# Mutating a nanobody against a DUF5348 protein

The target is a DUF5348 domain-containing protein from Bacillaceae.

Target sequence: MNHQRKYLWYYKDYGCWIKVEGDYARAMNPGESFNLRLDKELSVPCHLKLAEQQLWYVEIGLNQVKLNLRMNEVYEIEN

Starting nanobody, numbered sequentially along the chain: EVQLVESGGGLVQTGDSLRLSCAASGSISSSDPMAWFRQAPGKQRELVARVIDEDDTAYADFAKVRFTISRDTAKQTVYLQMSSLRPEDTAVYYCAVIGPRRVYWGQGTQVTVSS

Co-folded model of the target and the binder:
Amino acid sequence: MNHQRKYLWYYKDYGCWIKVEGDYARAMNPGESFNLRLDKELSVPCHLKLAEQQLWYVEIGLNQVKLNLRMNEVYEIEN
Amino acid sequence: EVQLVESGGGLVQTGDSLRLSCAASGSISSSDPMAWFRQAPGKQRELVARVIDEDDTAYADFAKVRFTISRDTAKQTVYLQMSSLRPEDTAVYYCAVIGPRRVYWGQGTQVTVSS
Repeated sequence: MNHQRKYLWYYKDYGCWIKVEGDYARAMNPGESFNLRLDKELSVPCHLKLAEQQLWYVEIGLNQVKLNLRMNEVYEIEN
Repeated sequence: EVQLVESGGGLVQTGDSLRLSCAASGSISSSDPMAWFRQAPGKQRELVARVIDEDDTAYADFAKVRFTISRDTAKQTVYLQMSSLRPEDTAVYYCAVIGPRRVYWGQGTQVTVSS
């Protein structure tokens, strides 16, 4: 069975990012981990963070590189 | 309960344009995104575009240049304007409304682009 493609996008009413997978959608909490797809052949492990002033970002890898999430962007993610 | 009805699919030639429509029945929040997905034979369903309002849209990379999503909130209707169609755009196109806990899907409308 092919794995369903998963997406992460911002949901304004909750002020959070939601994970969308098939029929399922749910809010993502700070601290949750996933793989972020950067291009069609590259995914990186990261975890979701929320800083003060509603700044959402991910920390990538063991070196904890910070990447700010753009609220008008849709990201593809993996388990 | 939300129900979605897509229309506008069909058989077209390479280079043609096509406009898809999807009307939602039932009560949806204006904050719930509406979206188009597509599924080609033997492939996974993939996002094409989503819209919340006229200033808040997002597109998959393959769609950014050639496709435009729009929404008529009063009619609870989402549109996908497709331009410069190619055979690789051949797919069933699905309308969706994304709630905070589940996704509502339409039945899909077939788009076939011949050489």

All structures and outcomes here are computed predictions that no measurement has verified.

## I98V

For I98V, in the binder's CDR3, the model expects binding to rise. Valine is a carbon shorter than isoleucine but still rests against the target's W9, and binder R50 gains a hydrogen bond to the target's M71 backbone. Perhaps the smaller hydrophobe lets the surfaces settle together more easily. This variant becomes the incumbent.

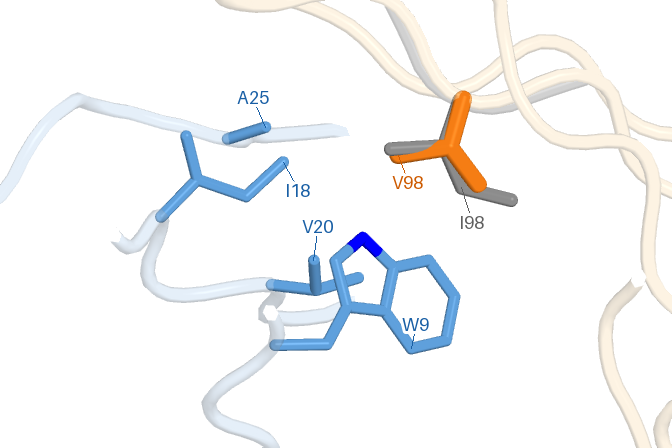
I98V beside target W9, I18, V20 and A25, with the old side chain gray, the new one orange and target residues blue. Only one of the repeated predictions is pictured each time, with dashes for its possible hydrogen bonds; the text goes by what most predictions agree on, which may be fewer bonds.

## P100I

P100I on the binder leaves predicted binding level with the incumbent. Isoleucine lies against the target's Y11 and Y14, just as the CDR3 proline does. Binder S31 gains contact with target D13, while binder Q44 loses its packing against target H3. The larger hydrophobe finds no new partner, and proline stays.

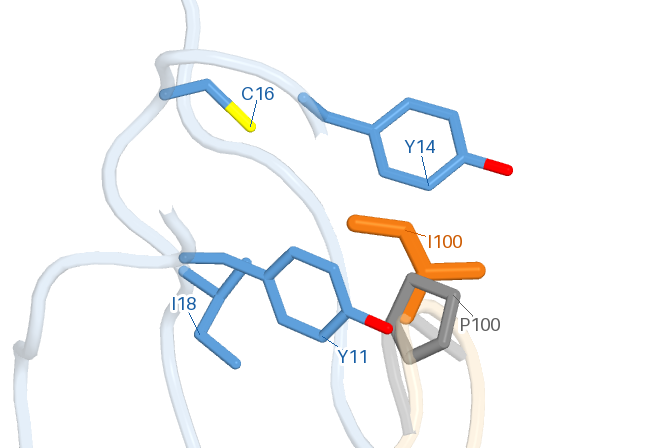
P100I with target Y11, Y14, C16 and I18.

## G99T

The G99T variant's engagement with the target likely intensifies. Glycine only grazes the target's Y11, I18 and A25, and threonine only grazes the last two. Binder R50 shifts its hydrogen bond from the backbone of target M71 to that of N72, and binder R101 loses a backbone bond with target A25.

These contacts don't explain the gain. One possibility is that a β-branched residue steadies CDR3 where glycine leaves it flexible. The incumbent is now I98V/G99T.

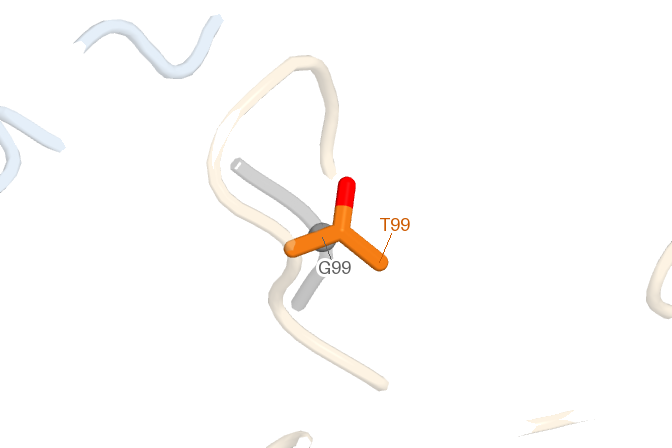
G99T, with no target residue near enough to draw.

## E54D

The E54D variant's predicted affinity seems about the same as the incumbent's. Neither acid makes a lasting contact with the target from this CDR2 position, so shortening it plausibly matters little. The bond from binder R50 to the target's N72 backbone disappears at no evident cost. We keep E54.

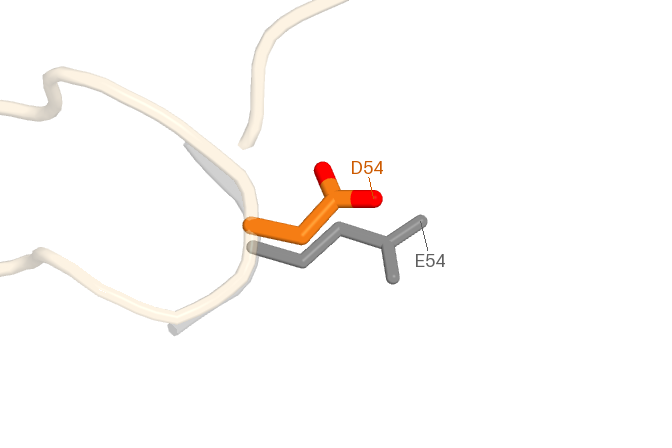
E54D, with no target residue within drawing range.

## P100V

For P100V, the model expects binding to fall. In the incumbent, proline touches the target's Y11 and Y14 and makes a backbone hydrogen bond with its R26. Valine keeps the tyrosines and adds I18, but lacks that bond. Binder D53 gains a salt bridge to target K12, and binder R50 lets go of target N72.

Losing the R26 bond might contribute. Branching alone is a doubtful explanation, since isoleucine is tolerated here, albeit before G99T. Proline remains.

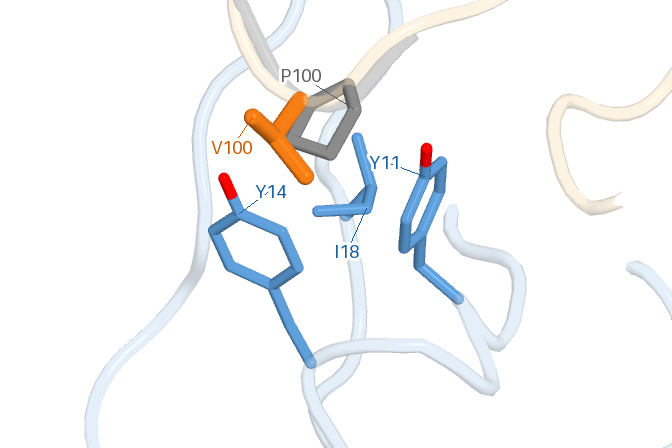
P100V among target Y11, Y14 and I18.

## V103L

V103L on the binder sends predicted binding far below the incumbent's. This CDR3 valine sits against the target's D23 and pairs with it backbone to backbone. Leucine keeps both interactions and also reaches target V20 and A25. Elsewhere, binder R50 switches from target N72 to M71, and binder K64 forms a salt bridge with target E73.

Binder W105, however, loses its hydrogen bond to the target's G22 backbone. I suspect the longer side chain crowds this edge of the interface, so that its extra contacts come at the expense of fit. The mutation is dropped.

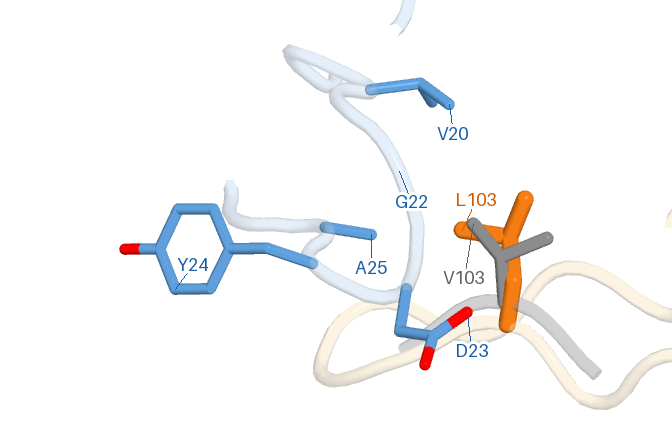
V103L against target V20, G22, D23, Y24 and A25.

## P100G

The P100G variant's engagement with the target likely remains about steady. Glycine gives up proline's contacts with target Y11, Y14 and R26. Binder F37 also loses target W9, and binder R50 loses N72 and V74. In exchange, binder D53 and K64 form salt bridges with target K12 and E73, and binder R101 regains its backbone bond with target A25.

A rearranged pose may offset the losses. Since glycine also lacks the R26 bond, that loss alone cannot account for valine's result. The incumbent stands.

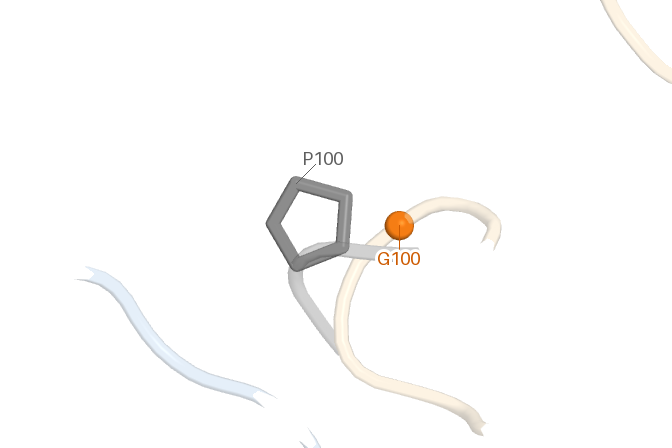
P100G with the old binder laid onto the new pose and no target residue close enough to draw.

## D32E

Compared with the incumbent's, the D32E variant's predicted affinity appears lower. The CDR1 aspartate hydrogen-bonds to the target's Y11, whereas glutamate merely brushes it. The charge is unchanged, so the extra methylene probably puts the carboxylate out of position.

Binder W105 also loses its bond to target G22, and binder R50 moves from target N72 to M71. New salt bridges from binder D53 and K64 to target K12 and E73 evidently don't compensate. D32 stays.

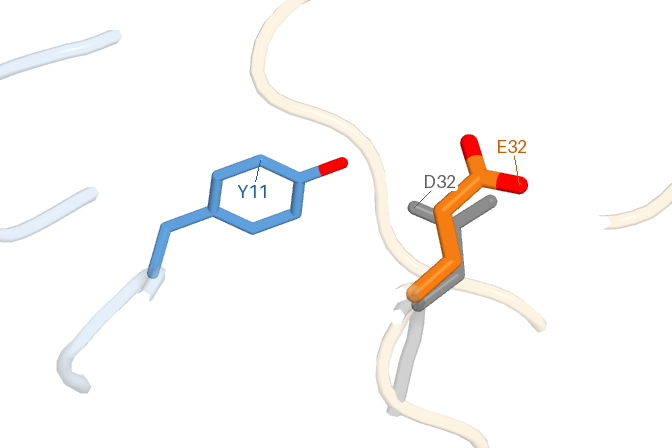
D32E next to target Y11.

## P33A

For P33A, the model expects binding to rise. In CDR1, proline leans on the target's Y11, while alanine contacts W9 instead. Binder S31 now meets Y11, and binder V98 reaches target V20. Binder F37 loses contact with W9, and binder D56 loses its salt bridge to target K12.

Removing the ring may let CDR1 and CDR3 sit more snugly around the target's aromatic strand. The incumbent becomes P33A/I98V/G99T.

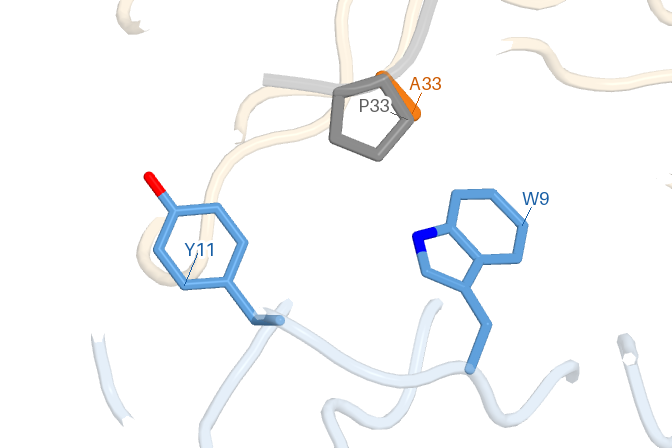
P33A alongside target W9 and Y11.

## D56E

D56E on the binder leaves predicted binding essentially flat against the incumbent. The CDR2 aspartate only skims the target's M71 and N72. The longer glutamate reaches target K12, lying against it and restoring the salt bridge. An ion pair between flexible side chains may barely repay the cost of ordering and desolvating them. We keep D56.

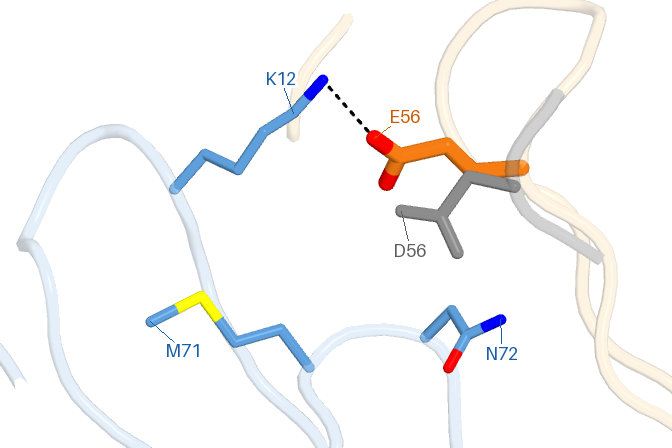
D56E with target K12, M71 and N72.

## V103T

The V103T variant's engagement with the target likely changes little. Threonine is close to valine in shape, and preserves both the packing and the backbone bond with target D23. It also hydrogen-bonds to the target's G22 backbone, while binder W105 stops doing so.

That looks like an even trade. Taken with leucine, it suggests that size and shape matter more here than polarity. Valine stays.

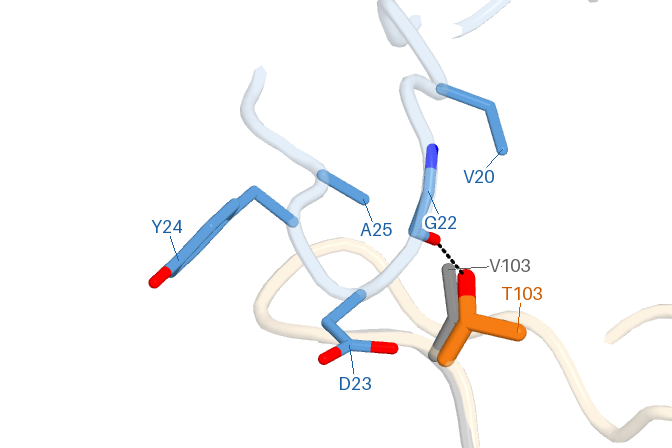
V103T near target V20, G22, D23, Y24 and A25.

## R101F

Seemingly, the R101F variant's predicted affinity matches the incumbent's. The CDR3 arginine has only a glancing contact with target A25, whereas phenylalanine settles against target Y14. Binder V103 gains contact with target G22, but binder L47 loses W9. The aromatic pairing may be too peripheral to help, or be offset by that loss. It is not carried forward.

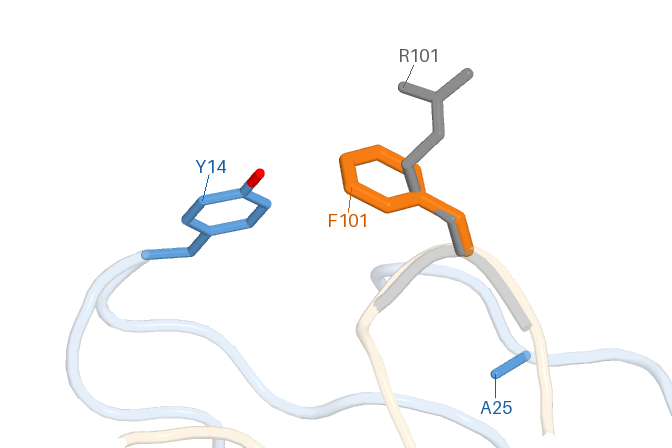
R101F with target Y14 and A25.

## S29Y

For S29Y, the model expects binding to hold. The CDR1 serine hydrogen-bonds to the target's D13, while the much larger tyrosine gives that up and hardly reaches Y11. Binder S31 gains a bond to the D13 backbone, which may compensate, and binder L47 loses contact with target W9. Serine is retained.

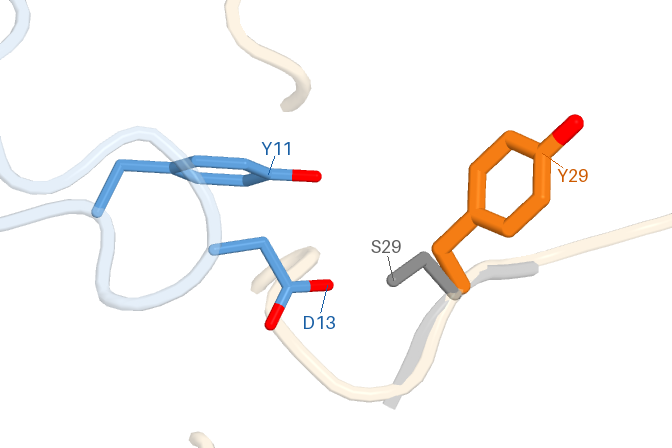
S29Y near target Y11 and D13.

## S31H

S31H on the binder keeps predicted binding on a par with the incumbent. Serine touches the target's Y11 and D13 and hydrogen-bonds to the latter. Histidine keeps the D13 interactions and trades Y11 for Y14.

The rest of CDR1 adjusts: D32 moves its hydrogen bond from target Y11 to Y14, A33 contacts Y11 and bonds to it through its own backbone, and S29 releases target D13. Binder R50 also loses target V74. The loop seems to have a comparable alternative arrangement, and S31 stays.

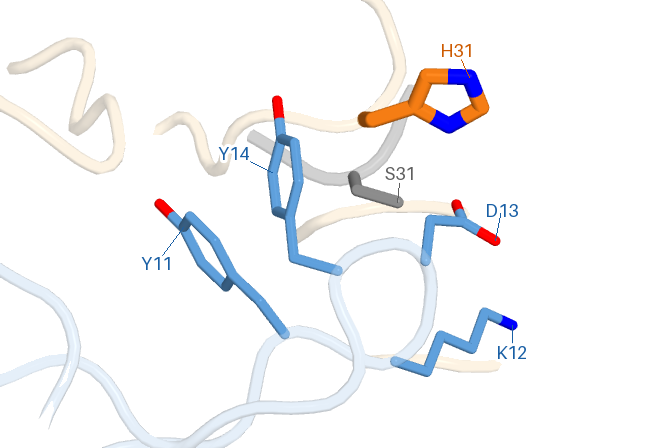
S31H among target Y11, K12, D13 and Y14.

## D53N

The D53N variant's engagement with the target likely stays much the same. In the incumbent, this CDR2 aspartate is only at the fringe of target K12, and asparagine has no persistent partner. With no established salt bridge to break, removing the charge presumably costs little. The incumbent is unchanged.

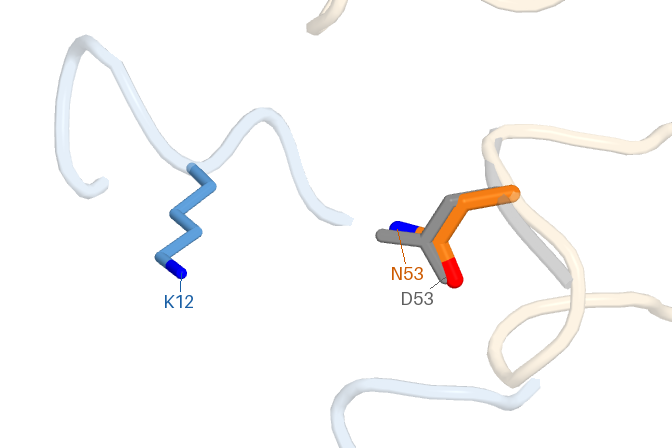
D53N and target K12.

## R101L

The R101L variant's predicted affinity appears similar to the incumbent's. Leucine, like arginine, makes only marginal contact with target A25. Charged, aromatic and aliphatic residues all fare alike here, suggesting that this side chain contributes little. Arginine remains.

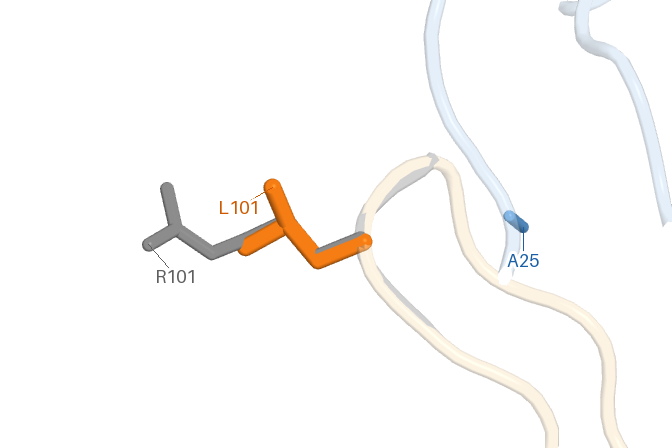
R101L beside target A25.

## S31D

For S31D, the model expects binding to hold about level. Aspartate preserves serine's packing against target Y11 and D13, but replaces the hydrogen bond to D13 with a close approach of like charges. Binder S29 loses its bond to D13 too. The contacts don't explain the absence of a penalty, though solvent could screen the repulsion. We keep serine.

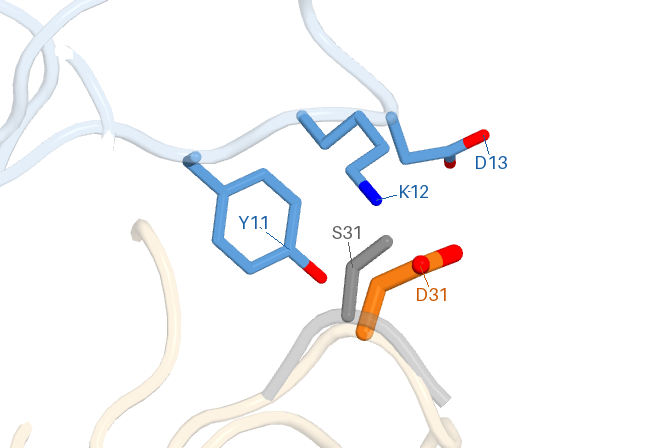
S31D with target Y11, K12 and D13.

## The resulting design

The best design overall is P33A/I98V/G99T. It is predicted to bind far better than the starting nanobody, and its interface is modelled with confidence.

Final sequence: EVQLVESGGGLVQTGDSLRLSCAASGSISSSDAMAWFRQAPGKQRELVARVIDEDDTAYADFAKVRFTISRDTAKQTVYLQMSSLRPEDTAVYYCAVVTPRRVYWGQGTQVTVSS

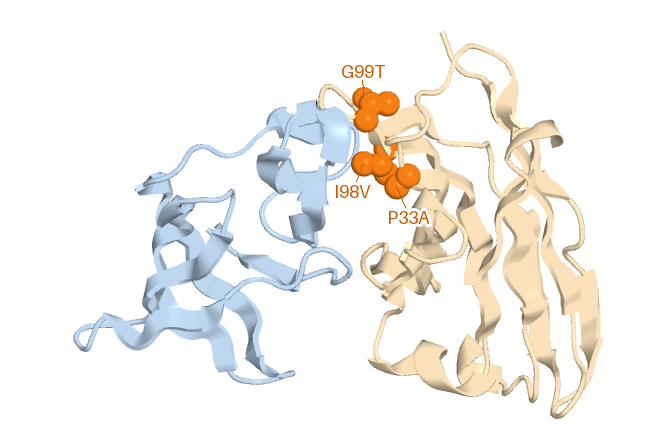
The final complex, with the target pale blue, the binder pale orange and side chains that differ from the start as orange spheres.

## What this target wants

The predictions favor compact hydrophobic residues around the target's W9, with alanine at binder position 33 and valine at 98. Threonine is preferred to glycine at 99, perhaps for loop shape. Binder P100 covers target Y11 and Y14; isoleucine and glycine are tolerated there, but valine is disfavored.

The binder's framework carries much of the interface too, although it is not varied here. F37 meets target Y7, L47 meets Y7, W9 and V74, and Q44 and E46 engage H3 and R5. From CDR2, R50 lies against target W9 and V74.

At the edges, the predictions favor a short acid at binder position 32, within bonding distance of target Y11, and valine or threonine at 103. There the backbone pairs with target D23, while neighboring W105, or the threonine itself, bonds to target G22. Lengthening these side chains is the thing to avoid, especially with leucine at 103.

Binder positions 29, 31, 53, 54, 56 and 101 accept the substitutions tried without predicted benefit. Overall, the model seems to reward close fit around W9 more than added bulk or peripheral salt bridges.